# One minibinder, one DUF1330 target: what does each swap do?

The target is a DUF1330 domain-containing protein from Alphaproteobacteria, and the binder is an 83-residue minibinder. All structures and all verdicts on binding here come from a computational model judging predicted interfaces, not from measurements.

Target sequence: MSALFISRVTIKDQAKFQEYLRLSKELASKYGAKLLGSGNTPRALSGSHAPHQLAVVVSFPSMDELDRWHDSEDYQALIPLRQDASDQEITVYQMAN
Starting binder, the first incumbent: GEEEEEEGEEEEEDEWFNSILINAAIIAVRRGVREGNEELLEQALELLEQVDLEGDEDRAEIVRNMIREVRRELRALRRRRRQ

Predicted structure:
């Protein structure tokens, strides 16, 4: 498996976040994305991180597929909704092949 | 390395949506109760009502119990605010 997408989320508008989730999941699936997990109630065991409320962990078949998804016109069009709905700190990682 | 990895993906994507919605609702309930925030509790209720309850009785029971709890907290909070 080739790329991880990890988002730390603070929700600003619940209804808009739900709509963003529906649209973004459907789109990400076209690029082979799979949810690895999500969680709430973050607690730091070491270090410090920006405050957030939940985490979402997704895999993509490759960094290329992740980049194509993120740079697609369809996903870029969702970013205003994402920003209205939430503050998200998104980090992506290349996995070793 | 370019072998197909195709197993049950579309059915698991419905679980993707429900999993994140439930986590978001839990966050809203906890903050709403802690802060006495009616709007957050109402938003949590709206999220919970959109979870697909068909075909999964265990999830349906969990979600119904959460809805019941949120409604109780809203009534209690509204009574305190009117006094």
């Amino acid at each position: 498996m080739s790329a991880l997408f990890i988002s730390r989320v603070t929700i600003k508008d619940q209804a808009k976040f739900q709509e963003y989730l529906r649209l973004s999941k459907e789109l990400a699936s076209k690029y082979g994305a799979k949810l690895l997990g999500s969680g709430n109630t973050p607690r730091a065991l070491s270090g410090s991180h920006a405050p957030h409320q939940l985490a979402v962990v997704v895999s993509f078949p490759s960094m290329d597929e992740l980049d194509r998804w993120h740079d697609s016109e369809d996903y870029q069009a969702l970013i205003p909704l994402r920003q209205d709905a939430s503050d998200q700190e998104i980090t992506v990682y290349q996995m070793a092949n | 390395g370019e072998e197909e990895e195709e197993e049950g993906e579309e059915e698991e994507e419905d679980e993707w949506f429900n999993s994140i919605l439930i986590n978001a609702a839990i966050i809203a309930v906890r903050r709403g109760v802690r802060e006495g925030n009616e709007e957050l509790l109402e938003q949590a209720l709206e999220l919970l009502e959109q979870v697909d309850l068909e075909g999964d009785e265990d999830r349906a029971e969990i979600v119904r119990n959460m809805i019941r709890e949120v409604r109780r907290e809203l009534r209690a909070l509204r009574r305190r605010r009117r006094q």

## Step 1: W16L with F17W

Two neighbours on the binder's first helix change together. In the starting design, Trp16 packs against the target's Lys25, Ala33, Leu35 and Val58, while Phe17 lies on the target's Arg22 and Lys25. Does the double variant lose or gain affinity relative to the incumbent?

It is predicted to gain affinity, by a plain margin, so both swaps are carried forward. Leu16 keeps only the target's Leu35 from the old set, and Trp17 keeps Lys25. Nearby, the binder's own Leu21 now packs on the target's Leu21. Perhaps a smaller greasy residue at 16 and a larger aromatic one at 17 share the space better, but the swaps arrive as a pair, so neither can claim the gain.

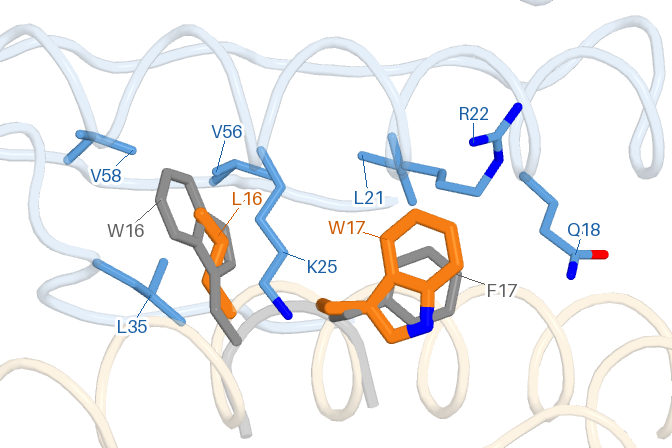
Close-up of W16L and F17W, old side chains gray and new ones orange, with target residues including Lys25, Leu35 and Val58 in blue. In every panel, a dashed line is a polar contact in that particular model; the text follows the consensus of the predictions, so the two can differ.

## Step 2: W17E with Q43Y

Now Trp17, which packs on the target's Lys25, becomes Glu. At the same time Gln43 on the binder's second helix, which rests on the target's Gln14, becomes Tyr. How does this variant bind the target compared with the incumbent?

Far more weakly, according to the prediction, and the incumbent stays. The model can no longer settle on a trustworthy placement for the binder, so there are no new contacts to read. A Glu might look attractive beside a positively charged Lys, but it gives up the broad aromatic surface of Trp. That loss may matter here, though Q43Y changes too and the blame cannot be divided.

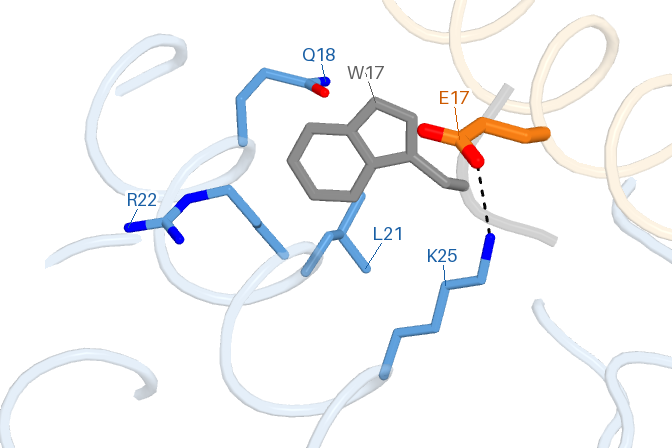
Close-up of W17E, with the target's Gln18, Leu21, Arg22 and Lys25.

## Step 3: E12Y

Glu12 sits on helix 1 but has no lasting contact with the target. Thinking about replacing it with Tyr: is it worth it?

Not for binding; no real change is predicted, and the incumbent stays. Tyr12 finds no lasting target contact either. A large aromatic ring probably adds little where it has nothing to lie against.

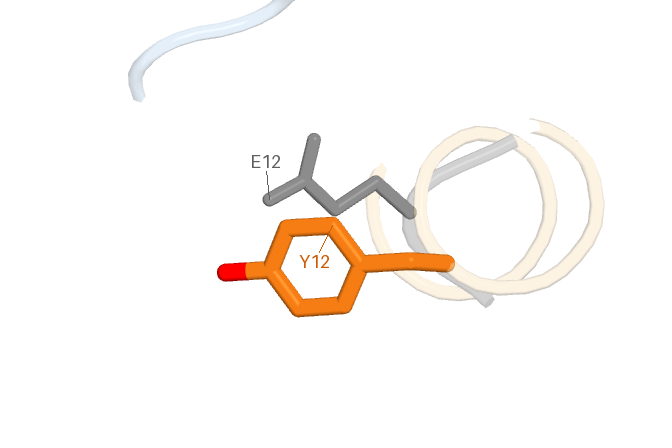
Close-up of E12Y, with the old binder laid onto the new pose and no target residue close enough to draw.

## Step 4: E13Q

One position along, Glu13 does little more than graze the target's Ala33 in the incumbent. Gln is almost the same size but carries no charge. Does E13Q make the binder stick better to the target?

Yes, the model predicts plainly improved binding, and Gln13 joins the incumbent. Its side chain now packs on the target's Lys34 and Leu35 and hydrogen-bonds to the backbone of Leu35. The likely reason is that a neutral, polar amide suits this strand edge better than a charged acid does.

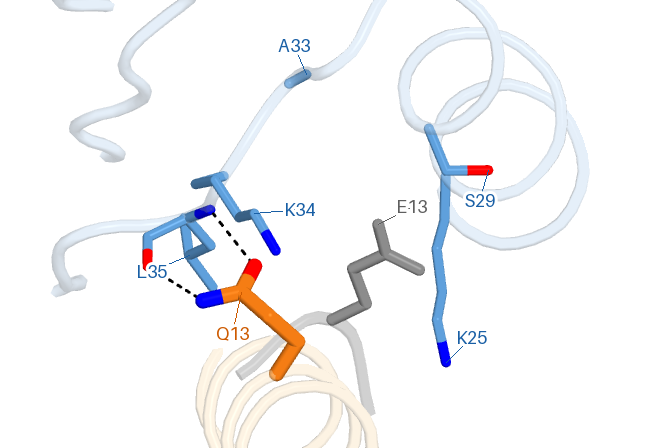
Close-up of E13Q, with the target's Lys25, Ser29, Ala33, Lys34 and Leu35.

## Step 5: L47Y

Leu47 is on helix 2, where it packs on Gln18 in a helix of the target. Tyr is bigger and brings a hydroxyl group. Does L47Y compromise recognition of the target?

No, recognition is predicted to be about the same, and the incumbent stays. Tyr47 does pick up contacts: it packs on the target's Gln14 as well as Gln18, and its side chain hydrogen-bonds to the backbone of Gln14. Those additions bring no predicted advantage, and the contacts alone don't show why.

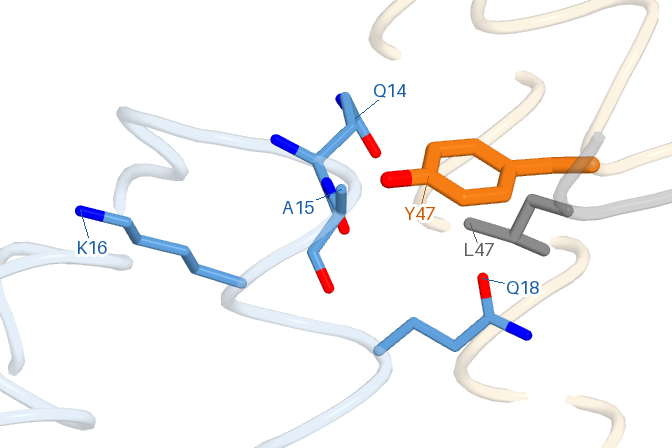
Close-up of L47Y, with the target's Gln14, Ala15, Lys16 and Gln18.

## Step 6: I20V

Ile20 lies mid-way along helix 1 and packs on four greasy target residues: Phe17, Leu21, Leu35 and Val56. Val has the same branched shape with one carbon fewer. Before I20V goes on the order sheet, does it hurt binding?

It is predicted to be essentially neutral, so the incumbent stays. Yet the modelled contacts thin out. Val20 keeps only the target's Leu21, and two hydrogen bonds elsewhere disappear, from the binder's Ser19 to the target's Ser38 and from the binder's Gln50 to the target's Gln18. The smaller side chain plausibly reaches less, but the contact losses don't translate into a predicted drop.

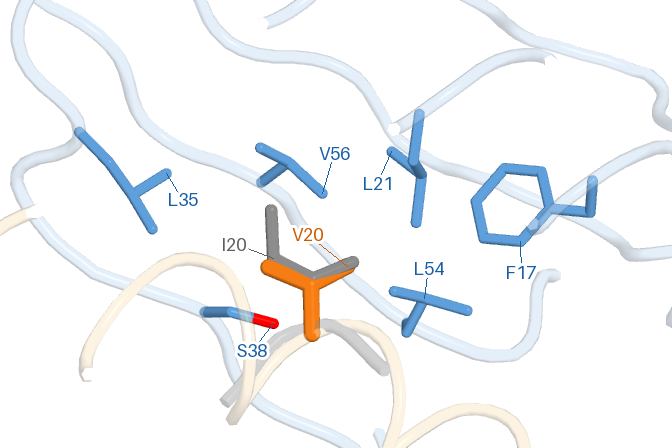
Close-up of I20V, with target residues including Phe17, Leu21, Leu35 and Val56.

## Step 7: E9D

Glu9, near the start of helix 1, only brushes the target's Lys34 in the incumbent. Asp keeps the negative charge on a shorter side chain. Does the E9D variant lose or gain affinity relative to the incumbent?

Neither, by prediction: binding stays about level, and the incumbent stays too. Asp9 has no lasting contact with the target, probably because it is shorter. Since Glu9 was hardly engaged in this pose, there was little to lose.

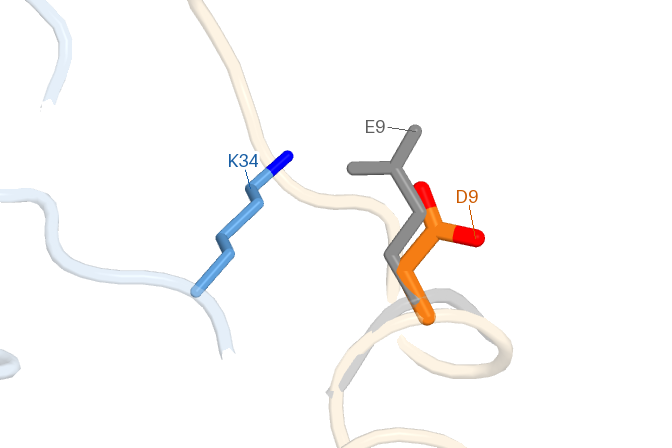
Close-up of E9D, with the target's Lys34.

## Step 8: A24L

Ala24 on helix 1 packs its small side chain on the target's Phe17. Leu would offer much more greasy surface. How does the A24L variant bind compared with the incumbent?

Just about as the incumbent does, the model predicts, so Ala24 stays for now. Leu24 packs on the target's Ile11 and Phe17, and its backbone hydrogen-bonds to the target's Gln14. Around it, the binder's Leu16 gains the target's Leu36, Ile20 gains Ser38, and Leu47 gains Gln14. Against that, Asp14 loses its salt bridge with Lys25, Ser19 its hydrogen bond to Ser38, and Ile20 its packing on Leu21. Gains and losses may roughly cancel.

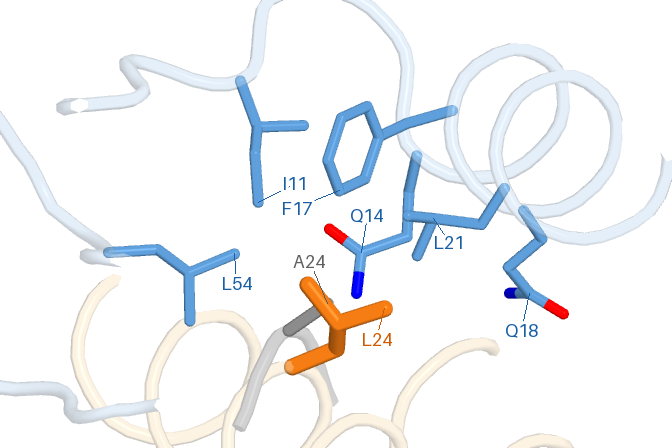
Close-up of A24L, with target residues including Ile11, Gln14, Phe17 and Leu54.

## Step 9: A24V

The same Ala24, still packed on the target's Phe17, now becomes Val, a side chain between Ala and Leu in size. Thinking about A24V: worth it?

Probably, yes. A plain gain in binding is predicted, and Val24 is carried forward. It packs on the target's Ile11 and Phe17, while the binder's Leu16 gains Leu36 and Trp17 gains the target's Leu21. The binder's Asp14 and Ser19 again lose their polar links to Lys25 and Ser38, and Ile20 loses Val56. Intermediate bulk may fit best here, though Leu24 made similar contacts, so they don't fully explain why Val comes out ahead.

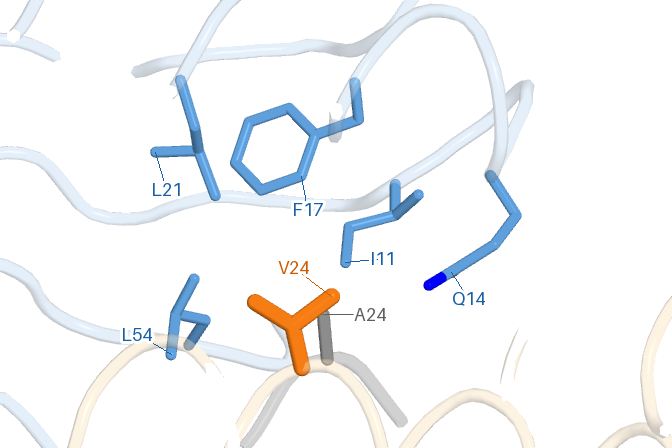
Close-up of A24V, with the target's Ile11, Gln14, Phe17, Leu21 and Leu54.

## Step 10: L47Y

This swap has been seen before, but the incumbent now carries Val24. Leu47 still packs on the target's Gln18. Does L47Y make the binder stick better this time?

No, it is predicted to make binding worse, and Leu47 stays. Tyr47 packs on Gln18 just as Leu47 did, without the hydrogen bond to Gln14 modelled earlier. The binder's Gln43 also loses its packing on Gln14, although Asn23 gains the target's Leu54. Perhaps the bulkier ring disturbs its surroundings without earning anything in return.

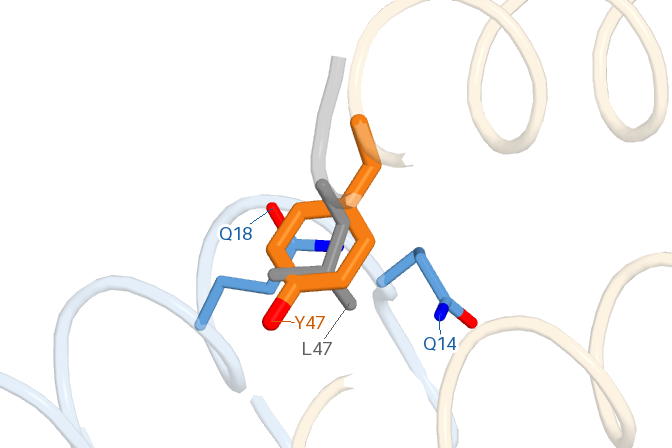
Close-up of L47Y in the Val24 background, with the target's Gln14 and Gln18.

## Step 11: Q13M

Gln13 packs on the target's Lys34 and Leu35, and its side chain hydrogen-bonds to the backbone of Leu35. Met is similar in length but cannot make such a bond through its side chain. Does Q13M compromise recognition of the target?

Yes, recognition is predicted to be plainly compromised, and Gln13 stays. Met13 makes only a fleeting touch on the target's Ala33. Elsewhere, the side chain of the binder's Asn23 gains a hydrogen bond to the backbone of Ser38, which evidently doesn't compensate in the model. The likely cost is the lost polar group beside the strand.

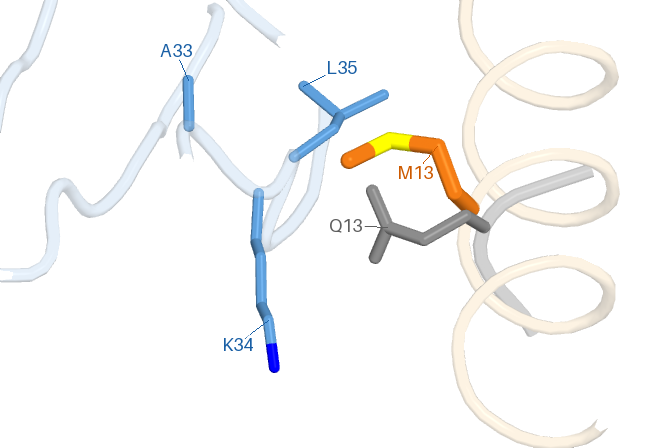
Close-up of Q13M, with the target's Ala33, Lys34 and Leu35.

## Step 12: A28G

Ala28, one helical turn beyond Val24, packs lightly on the target's Gln14. Gly removes the side chain altogether. Before A28G goes on the order sheet, does it hurt binding?

No, it is predicted to be roughly neutral, and the incumbent stays. Gly28 scarcely meets Gln14, and the binder's Gln43 loses the same target residue, while Asn23 gains Leu54. Ala has only a methyl group to give up, which may be why so little changes.

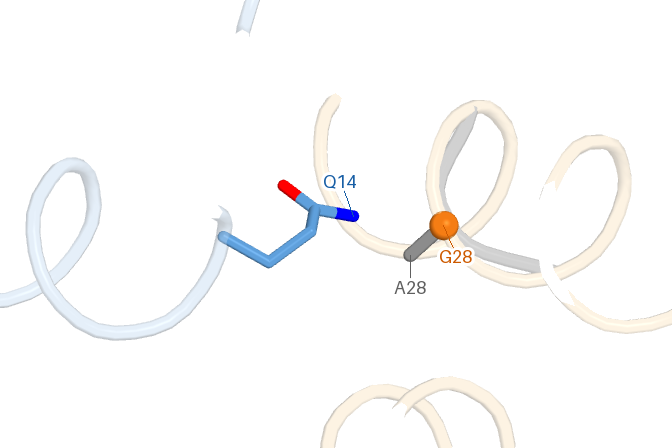
Close-up of A28G, with the target's Gln14.

## Step 13: I27Y

Ile27 on helix 1 is well occupied: it packs on the target's Ile11, Asn40, Gln53 and Leu54. Tyr adds size and a polar hydroxyl. Does the I27Y variant lose or gain affinity relative to the incumbent?

It is predicted to lose affinity, and Ile27 stays. Tyr27 still packs on Ile11 and Gln53 and adds a hydrogen bond to Gln53, but it gives up Asn40 and Leu54. The binder's Arg30 also loses its hydrogen bond to Asn40. A compact greasy side chain probably fits this spot better than a bulky ring, even one that gains a polar contact.

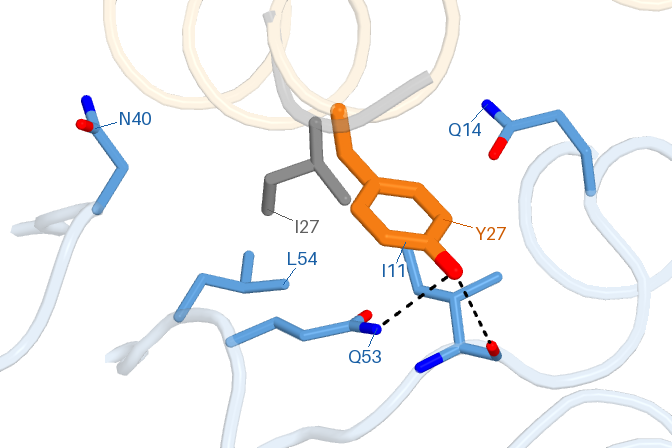
Close-up of I27Y, with the target's Ile11, Gln14, Asn40, Gln53 and Leu54.

## Step 14: L16R

Leu16 packs on two strand residues of the target, Leu35 and Leu36. Arg is longer and positively charged. How does the L16R variant bind compared with the incumbent?

More weakly, by prediction, so Leu16 stays. Arg16 packs on Leu35 and its side chain hydrogen-bonds to that residue's backbone, but Leu36 is lost. The binder's Asp14 regains its salt bridge with Lys25, Ile20 reaches Val56, and Val24 reaches Gln14. Meanwhile Trp17 lets go of the target's Leu21, and Gln43 of Gln14. A charged group is probably a poor match for a patch lined with Leu.

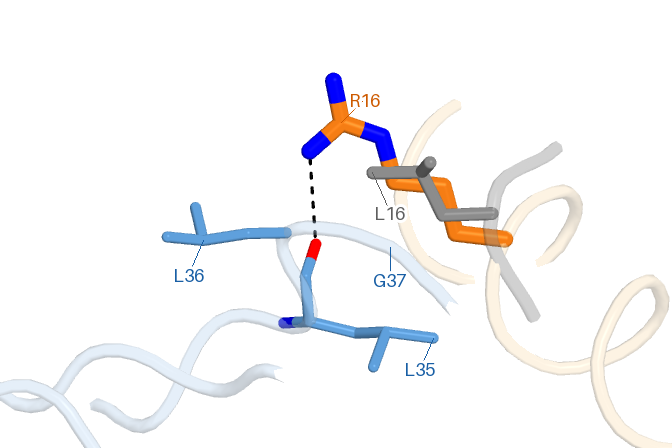
Close-up of L16R, with the target's Leu35, Leu36 and Gly37.

## Step 15: I20L

Ile20 in the current incumbent packs on the target's Leu21, Leu35 and Ser38. Leu has the same number of carbons, arranged differently. Thinking about I20L: worth it?

Probably, yes. Binding is predicted to improve plainly, and Leu20 is carried forward. It keeps Leu35 and Ser38 and trades Leu21 for Leu54, while the side chain of the binder's Asn23 gains a hydrogen bond to the backbone of Ser38. The different branching may let an equally greasy residue reach a better set of neighbours.

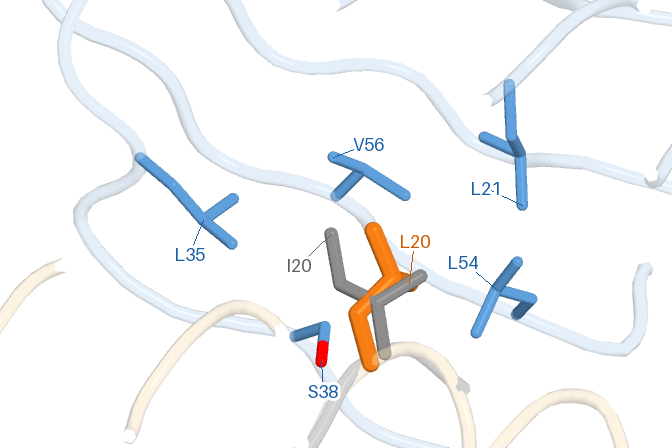
Close-up of I20L, with the target's Leu21, Leu35, Ser38, Leu54 and Val56.

## Step 16: N65R

Asn65 is on the binder's third helix and has no lasting contact with the target. Does swapping in a long, charged Arg make the binder stick better?

No, binding is predicted to stay roughly where it was, and so does the incumbent. Arg65 makes no lasting contact either. Helix 3 seems to sit too far from the target at this point for the side chain to matter directly.

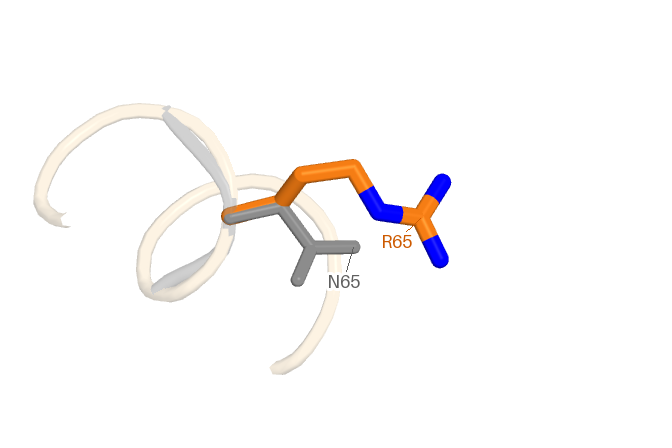
Close-up of N65R, with no target residue close enough to draw.

## Step 17: E46S with L47Y

Two helix 2 neighbours change at once. Glu46 has no lasting target contact, and Leu47 packs on the target's Gln18. Does the pair compromise recognition of the target?

Yes, recognition is predicted to be plainly worse, and the incumbent stays. This happens despite a richer set of contacts. Ser46 hydrogen-bonds to Gln18, while Tyr47 packs on Gln14 and Gln18 and hydrogen-bonds to both, including their backbones. The binder's Val24 also gains Leu54. The contacts don't explain the fall, and the two swaps can't be separated here.

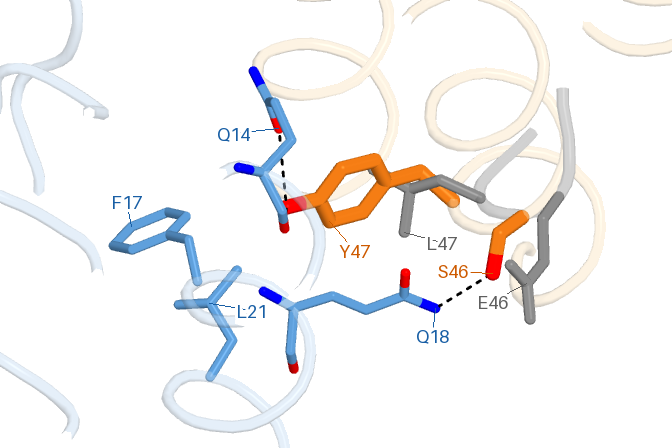
Close-up of L47Y and E46S, with the target's Gln14, Phe17, Gln18 and Leu21.

## Where the incumbent ends up

The best design overall is the incumbent from Step 15. It carries E13Q, W16L, F17W, I20L and A24V, and is predicted to bind far better than the starting design.

Final binder: GEEEEEEGEEEEQDELWNSLLINVAIIAVRRGVREGNEELLEQALELLEQVDLEGDEDRAEIVRNMIREVRRELRALRRRRRQ

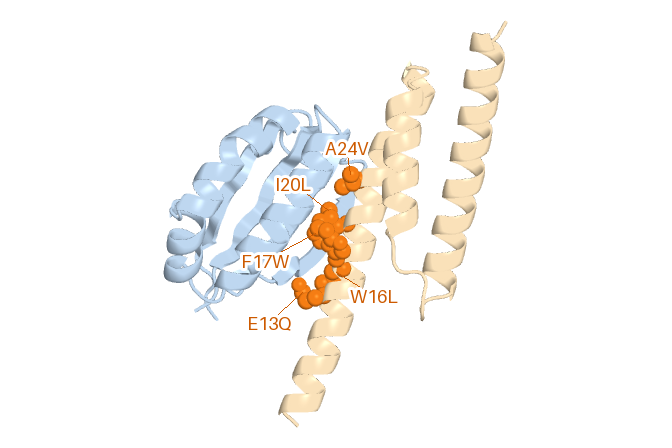
The whole final complex, target pale blue and binder pale orange, with the side chains that differ from the start as orange spheres.

## What this target wants from a binder

Whether any of these designs binds is unknown, so this is what the predictions favor. Helix 1 carries most of the interface. Its positions 16, 20, 24 and 27 want greasy side chains of the right shape: Leu16 against the target's Leu35 and Leu36, Leu20 against Leu35 and Leu54, Val24 against Phe17, and Ile27 against Asn40, Gln53 and Leu54. Size needs care, since at 24 Val is favored over both Ala and Leu, and at 20 Leu is favored over Ile, while Val merely matched Ile.

Position 13 wants a neutral polar residue: Gln is favored over both Glu and Met. At 17 an aromatic residue looks wise, with Trp packing on the target's Leu21 and Lys25, but both tests there came with a second swap. Asn23 and Arg30 supply hydrogen bonds around the target's Ser38, Asn40 and Thr41. Neither was varied, so keeping them is sensible rather than proven.

On helix 2, Leu47 is the safer choice against Gln18, since Tyr ranged from neutral to worse. Avoid Arg at 16 and Tyr at 27, and be wary of Glu at 17. Expect little from positions 12 and 65, which don't touch the target. Above all, don't just count contacts: several swaps gained hydrogen bonds and were still predicted to bind no better, or worse.